User: The target is a PilZ domain-containing protein from unclassified Acidobacteriota.

Target sequence: MPEPNRRSSERRRVPRIKVDFPVTVNWGRKQYKWRAEEFSEYGILLVAPQKELVGQEISIQLTLEPPDTPLALQGMVVYSIAAGLGVRFKNVSPQQQAILTHYVQERGIGIAKPSSTKGKQPSA

Starting antibody Fv, with heavy (HC) and light (LC) chains each numbered sequentially: VH: QVQLQQPGAELVKPGASVKLSCKASGYDFTKLYINWVKQRPGQGLEWIGNIFIPVIKIHYNEKFKNKATLTVDTSSSTAYMQLSSLTSDDSAVYYCANIHAGKDYWGQGTLVTVSA VL: DIVMTQAAPSVPVTPGESVSISCRSSKSFVSGDGTILLYWFLQRPGQSPQLLIYRVSDRYSGVPDRFSGSGSGTAFTLRISRVEAEDVGVYYCLQKGSRSYTFGAGTKLELK

A model of the two together, with the target as the first chain:
Amino acid sequence: MPEPNRRSSERRRVPRIKVDFPVTVNWGRKQYKWRAEEFSEYGILLVAPQKELVGQEISIQLTLEPPDTPLALQGMVVYSIAAGLGVRFKNVSPQQQAILTHYVQERGIGIAKPSSTKGKQPSA
Amino acid sequence: QVQLQQPGAELVKPGASVKLSCKASGYDFTKLYINWVKQRPGQGLEWIGNIFIPVIKIHYNEKFKNKATLTVDTSSSTAYMQLSSLTSDDSAVYYCANIHAGKDYWGQGTLVTVSA
Amino acid sequence: DIVMTQAAPSVPVTPGESVSISCRSSKSFVSGDGTILLYWFLQRPGQSPQLLIYRVSDRYSGVPDRFSGSGSGTAFTLRISRVEAEDVGVYYCLQKGSRSYTFGAGTKLELK
């Protein structure tokens, strides 16, 4: 709902990276072990079949490598697609934000090269 | 303008300690690492350690764990490295740097000369 | 620790030539997401080091496209096409794939 009129150029202001690392998700008394497929400072795409989680709040535990920084995040599941569940982080502390920003910037996603022939990245 | 400001030189005696400063300006000091790098005259670069300032997390090269102590003063945007029990092997230029794909800035280095 | 080896301590060049500088690691440092945090720096005489290449092949902001990086596994290459006089200096590789970063010993690019 917050992005009904977003343009593709505005999506470049929130860079997303392709990833593949384990994530532990807690929802109520249930725990899931999934993998992340996309990651940004503000959200994550989880490889997960649980479509009933759309609209629900979850907790997310992951460790970014390097510098091996553990994070315990809260998120809202905002959409479901064939690839998985899109999650927007919420209540991120300044320290957590710095860790997220550093990791994303270190992976070099802010400098896109037009000659790449890889497929489109999903956006949140 | 982003700067990492270091004093140009320090002359110190063997057995003493020295505390080197690295003052950041022009960016948010609380968002990045400060790394310290040693370079002896005519020789290569050697990583000493770093501090991730958002959470004050420090890593040392094992070689320097008992030689260097890293601290910060966030109110003055200044990182420090203390070198202890100085010998002639510690005579070198010491750089502070971010070493980061998005924002990589280096100080001009401090020449430490250990002389009797 | 991961040892970074630059086998050539120096490489003589004539302006306009292309050169390659090699760096090899003692073990793989591929992150769980497939990223290799391998950096290249240039230190010109009397100056601080400057970042040229990060993540094996990505150019840092403002670096000319005559500088390119490549590699996989444990073997990495910095290529400089059409060398200019200002490219003279010492080139260092750096791994950031562990908690303890490691520089190579450096390769000096010298004019013939």

Reply: Every structure here, and every gain, loss or tie in binding, is a computed estimate rather than a measurement.

User: What does LC Y54F do?

Reply: Predicted binding is essentially unchanged. The framework tyrosine rests against target G108, while phenylalanine, lacking the hydroxyl, makes no lasting contact. That touch seems dispensable, and the start remains the running best.

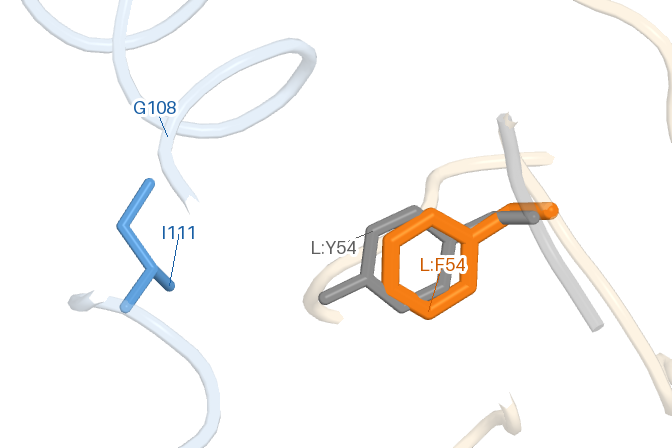
LC Y54F near target G108 and I111, with the old side chain gray, the new one orange and target residues blue. These views use one predicted model apiece and draw its polar contacts as dashes; the discussion ignores those that don't recur across predictions.

User: What about LC R55H+R99K?

Reply: This design is predicted to bind about as well, and is not kept. In CDR-L2, histidine still lies against target R107 but loses arginine's hydrogen bond to its backbone. In CDR-L3, the salt bridge to target D68 becomes simple packing. The pose shifts and LC L37 meets target R107, perhaps compensating.

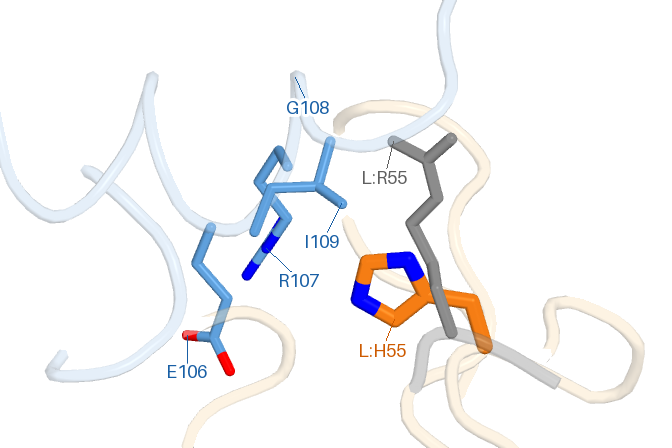
LC R55H beside target E106, R107, G108 and I109.

User: And HC K57R + LC R59D?

Reply: The pair is predicted to impair binding and is dropped. HC K57, in CDR-H2, only grazes target D68, and LC R59, in CDR-L2, has no stable contact. The mutant cannot be placed reliably on the target, so contacts offer no explanation.

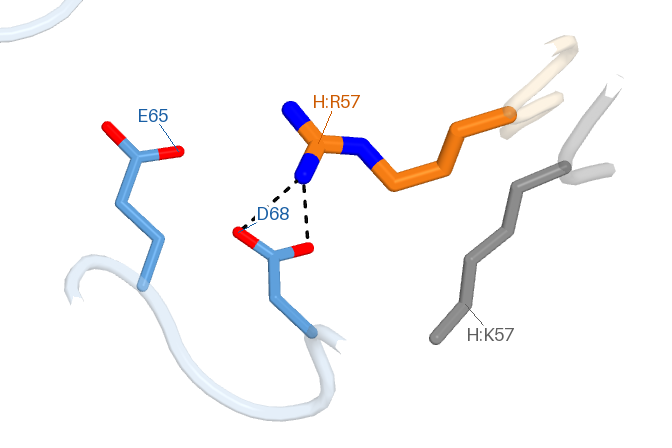
HC K57R with target E65 and D68.

User: How does HC G102K + LC S31K fare?

Reply: It is predicted to bind much more tightly and becomes the running best. In CDR-H3, lysine packs against target Q105 where glycine had no steady contact. In CDR-L1, a marginal serine becomes a lysine that forms a salt bridge with target E65, despite lying near positive R107. The longer side chains plausibly bridge gaps, though their contributions cannot be separated.

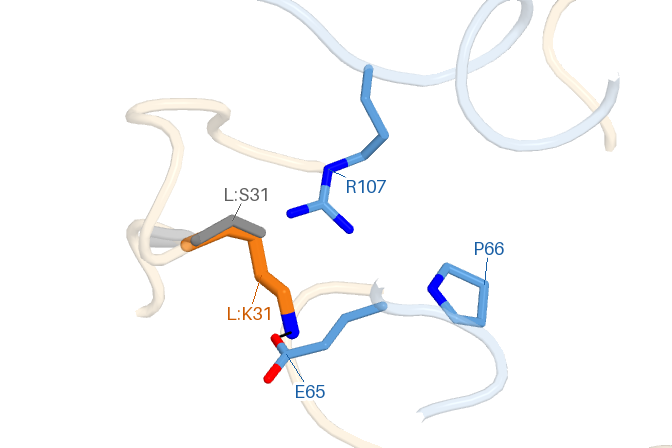
LC S31K among target E65, P66 and R107.

User: What happens on adding HC K57N + LC G32R?

Reply: Binding is predicted to weaken, so neither is carried forward. HC K57 hydrogen-bonds to the backbone of target P67, whereas asparagine only packs there. The CDR-L1 arginine lands on target P22 without an acidic partner, and LC T35 loses its hydrogen bond to target G108's backbone. Those lost bonds may account for the decline.

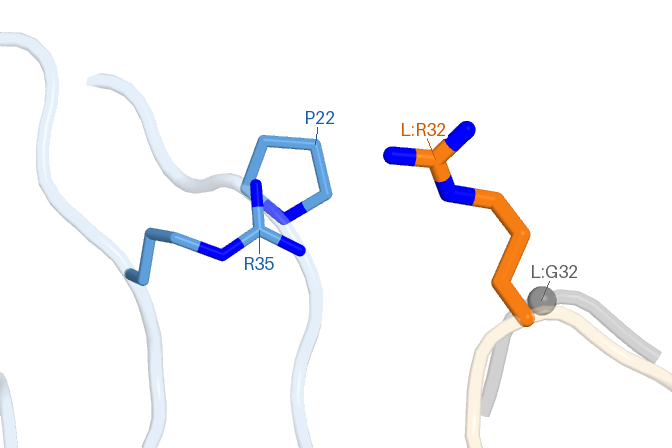
LC G32R near target P22 and R35, with the old binder laid onto the new pose.

User: What about LC K96L+R99K?

Reply: This design is predicted to bind far more weakly and is set aside. Both CDR-L3 salt bridges vanish: leucine cannot pair with target E106, and the new lysine hardly reaches target D68. LC R99K was tolerated in an earlier pair, which casts suspicion on LC K96L without isolating it.

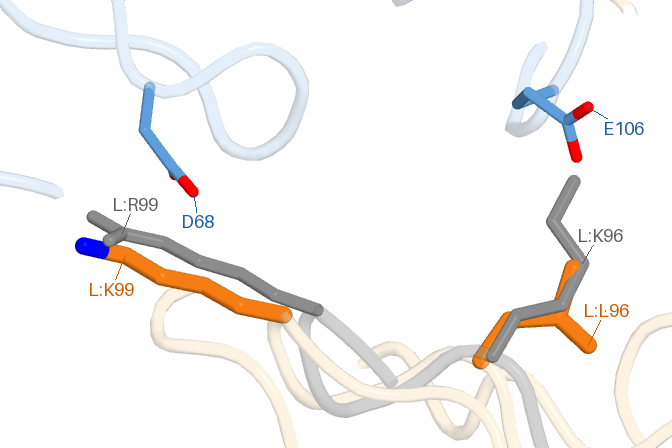
LC R99K and LC K96L with target D68 and E106.

User: And HC Y33L + LC G32R?

Reply: Together they are predicted to improve binding, giving a new running best. The smaller CDR-H1 leucine keeps tyrosine's contact with target H102 but gives up P66, while HC F52 regains target I99. Where glycine only brushed target D20 and R35, arginine now forms a salt bridge with D20, despite R35's like charge. Finding that acid may matter, but the credit belongs to the pair.

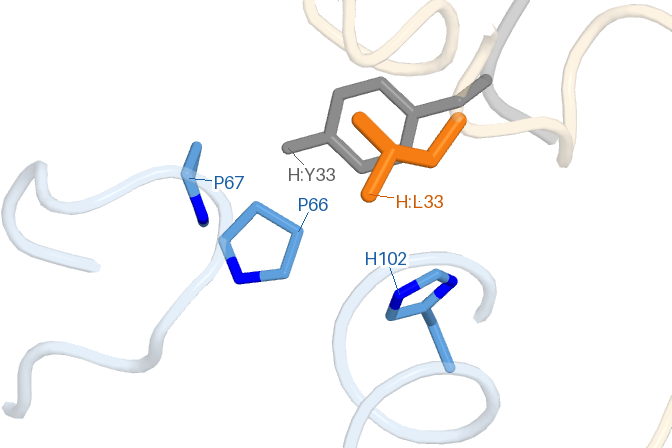
HC Y33L next to target P66, P67 and H102.

User: What does HC K57N do alone?

Reply: It is predicted to bind more tightly and becomes the running best. Lysine merely packed against target P67 and T69, whereas asparagine's short amide hydrogen-bonds to the backbone of P67 and D68. This design differs from the weaker HC K57N + LC G32R design only by HC Y33L, so the smaller residue may let these contacts form.

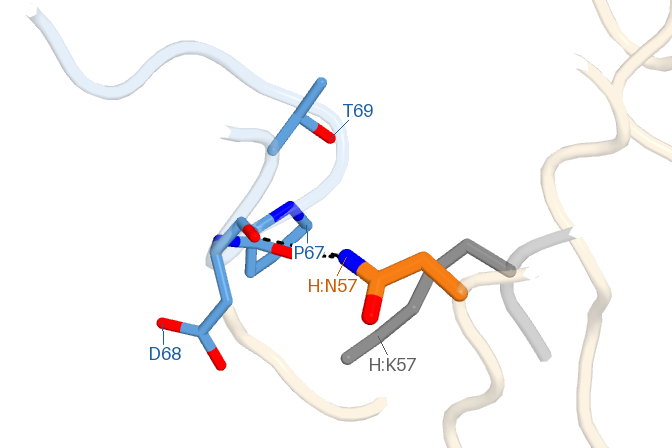
HC K57N alongside target P67, D68 and T69.

User: How about LC K31H+D58N?

Reply: Weaker binding is predicted, and the running best stands. Histidine, mostly neutral, replaces the salt bridge to target E65 with a hydrogen bond, and the pose shifts. In CDR-L2, asparagine loses aspartate's faint contact with target I109. Either mutation could be responsible.

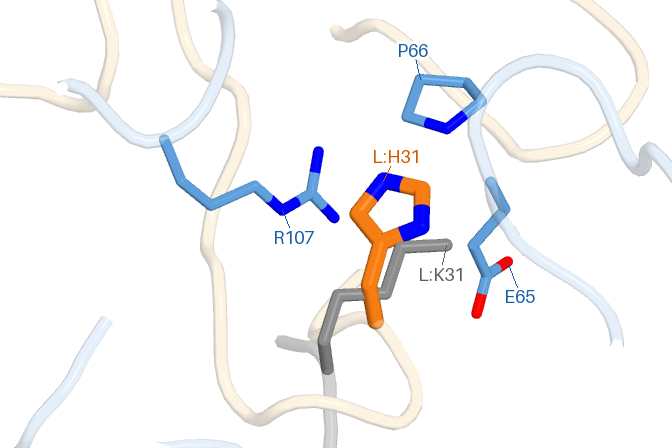
LC K31H with target E65, P66 and R107, the old binder laid onto the new pose.

User: And LC D58N by itself?

Reply: It too is predicted to impair binding and is dropped, so the previous decline need not come from LC K31H. Losing a slight touch on target I109 explains little. HC H59 also loses its hydrogen bond to target D68, so the effect may be indirect.

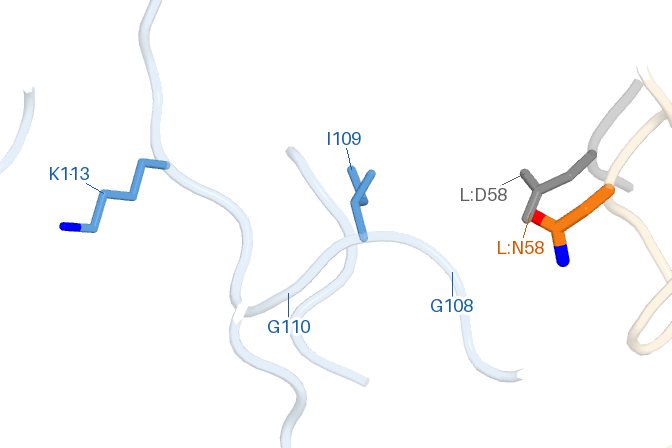
LC D58N near target G108, I109, G110 and K113.

User: What does LC D33E+L37I do?

Reply: Predicted binding stays about level, leaving the running best in place. In CDR-L1, glutamate preserves aspartate's salt bridge to target R107 and contact with V19, and also reaches K18. Isoleucine packs against target P66 and E106, where leucine only skimmed E65 and E106. Retaining charge and hydrophobic size probably explains the tolerance.

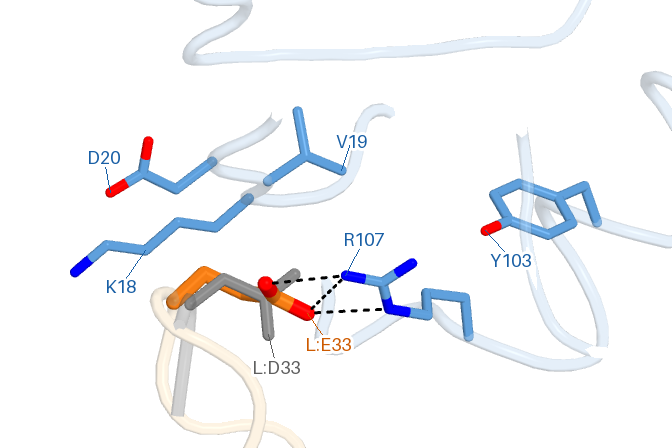
LC D33E among target K18, V19, D20, Y103 and R107.

User: What about HC P54I+N57Y?

Reply: The design is predicted to bind more weakly and is not kept. Isoleucine retains proline's backbone hydrogen bond to target Q95 but moves its packing from A98 to Q95 and I99. Bulky tyrosine lies against target T69 and P70, giving up asparagine's backbone bonds as the pose shifts. The new packing apparently cannot replace them.

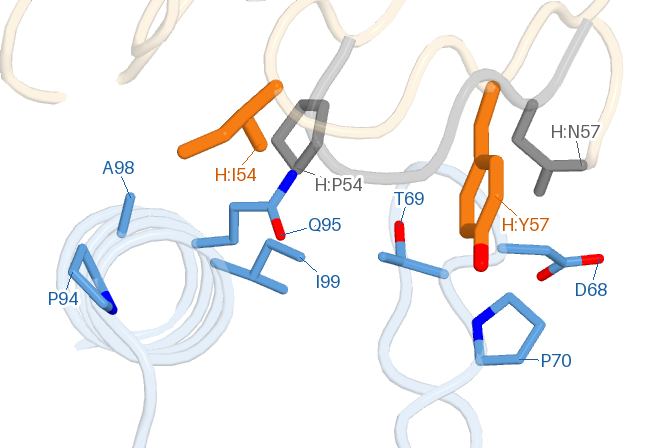
HC P54I and HC N57Y with target D68, T69, P70, P94, Q95, A98 and I99.

User: And LC R32Y?

Reply: This mutation is predicted to impair binding, so arginine stays. Tyrosine packs along target K18, V19 and D20 but cannot form the salt bridge to D20, and the pose shifts. The charge pair seems worth more than escaping repulsion from target R35.

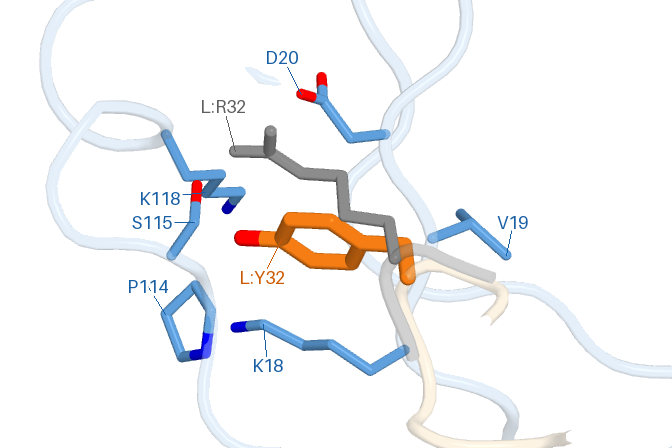
LC R32Y with target K18, V19, D20, P114, S115 and K118, the old binder laid onto the new pose.

User: How does HC N57K + LC D33N fare?

Reply: Much weaker binding is predicted, and both are discarded. Restoring lysine removes the backbone bonds to target P67 and D68, undoing an earlier gain. The light-chain asparagine hydrogen-bonds to target K18's backbone but loses the salt bridge to R107, which glutamate preserved. Both losses probably contribute.

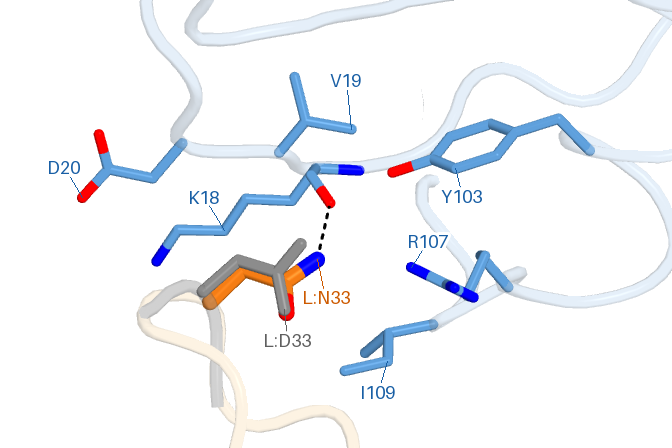
LC D33N beside target K18, V19, D20, Y103, R107 and I109.

User: What happens with HC A101H?

Reply: It is predicted to impair binding severely, so alanine stays. This CDR-H3 alanine sits against target E106 and hydrogen-bonds to it through its own backbone. Histidine engages target Q105 instead, the pose shifts, and HC L33 and HC F52 leave target P66. The ring is probably too large for this spot.

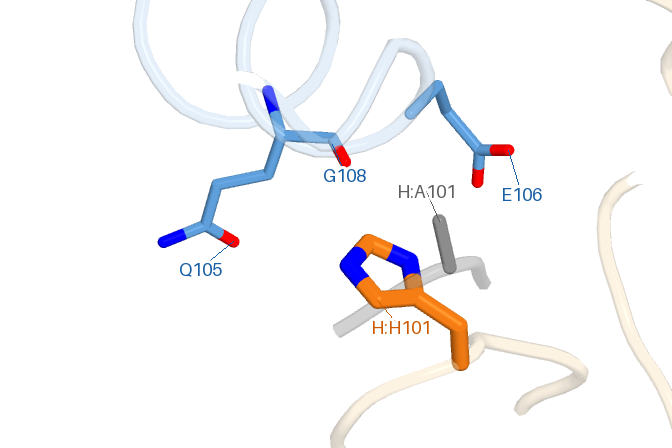
HC A101H near target Q105, E106 and G108.

User: And HC F52P + LC L37F?

Reply: This design is predicted to bind far more weakly and is rejected. HC F52 spans target P66, T69, I99 and H102, and proline holds none of them and may distort CDR-H2. The light-chain phenylalanine gains packing on target P66, E106 and R107, though it could also crowd them. The lost heavy-chain ring is the likelier cause, but it is not isolated.

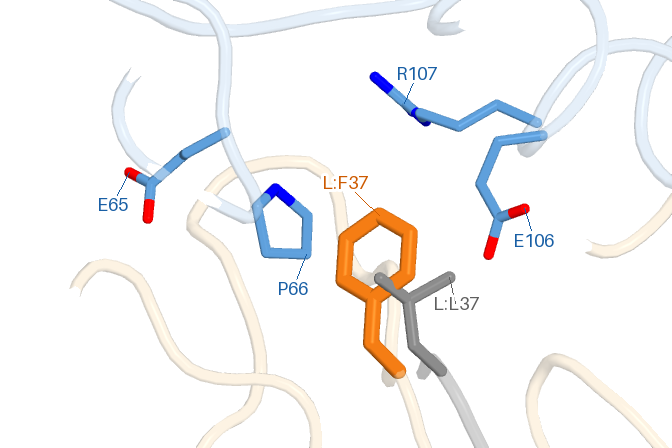
LC L37F with target E65, P66, E106 and R107.

User: Which design is best overall?

Reply: The one carrying HC Y33L+K57N+G102K and LC S31K+G32R. It is predicted to bind far more tightly than the start, with a confidently modelled interface.

Final sequence: VH: QVQLQQPGAELVKPGASVKLSCKASGYDFTKLLINWVKQRPGQGLEWIGNIFIPVINIHYNEKFKNKATLTVDTSSSTAYMQLSSLTSDDSAVYYCANIHAKKDYWGQGTLVTVSA VL: DIVMTQAAPSVPVTPGESVSISCRSSKSFVKRDGTILLYWFLQRPGQSPQLLIYRVSDRYSGVPDRFSGSGSGTAFTLRISRVEAEDVGVYYCLQKGSRSYTFGAGTKLELK

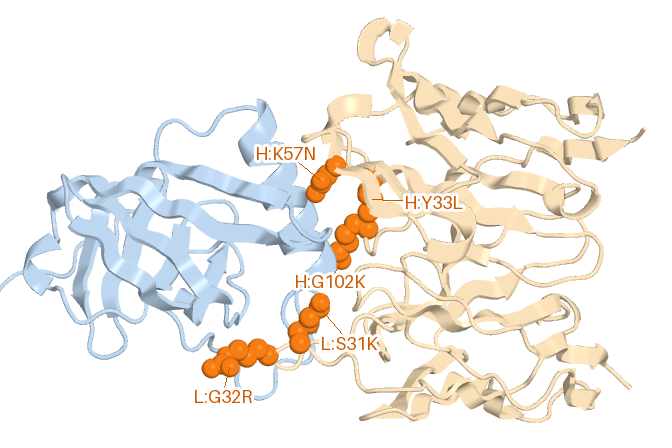
The final complex, with the target pale blue, the binder pale orange and side chains differing from the start as orange spheres.

User: What does this target want from a binder?

Reply: The predictions favor heavy-chain packing combined with light-chain charge pairing. An aromatic HC F52 and a compact HC L33 cover target P66 and H102, with the phenylalanine also reaching I99. Alongside that leucine, HC N57 supplies a short amide for the backbone of target P67 and D68. In CDR-H3, a small HC A101 fits against target E106, and a long HC K102 reaches target Q105.

On the light chain, they favor positive side chains facing the target's acids: LC K31 with E65, LC R32 with D20, LC K96 with E106 and LC R99 with D68. Target R107 is best matched by an acid at LC 33, either aspartate or glutamate. Several of these preferences rest on paired mutations, so their individual weights are uncertain.

The predictions disfavor neutralizing those charges, adding bulk at HC 101 or HC 57, and putting proline at HC 52. LC D58 is also worth keeping, although its contacts do not show why. Extra packing generally fails to repay a lost salt bridge or backbone hydrogen bond in these models.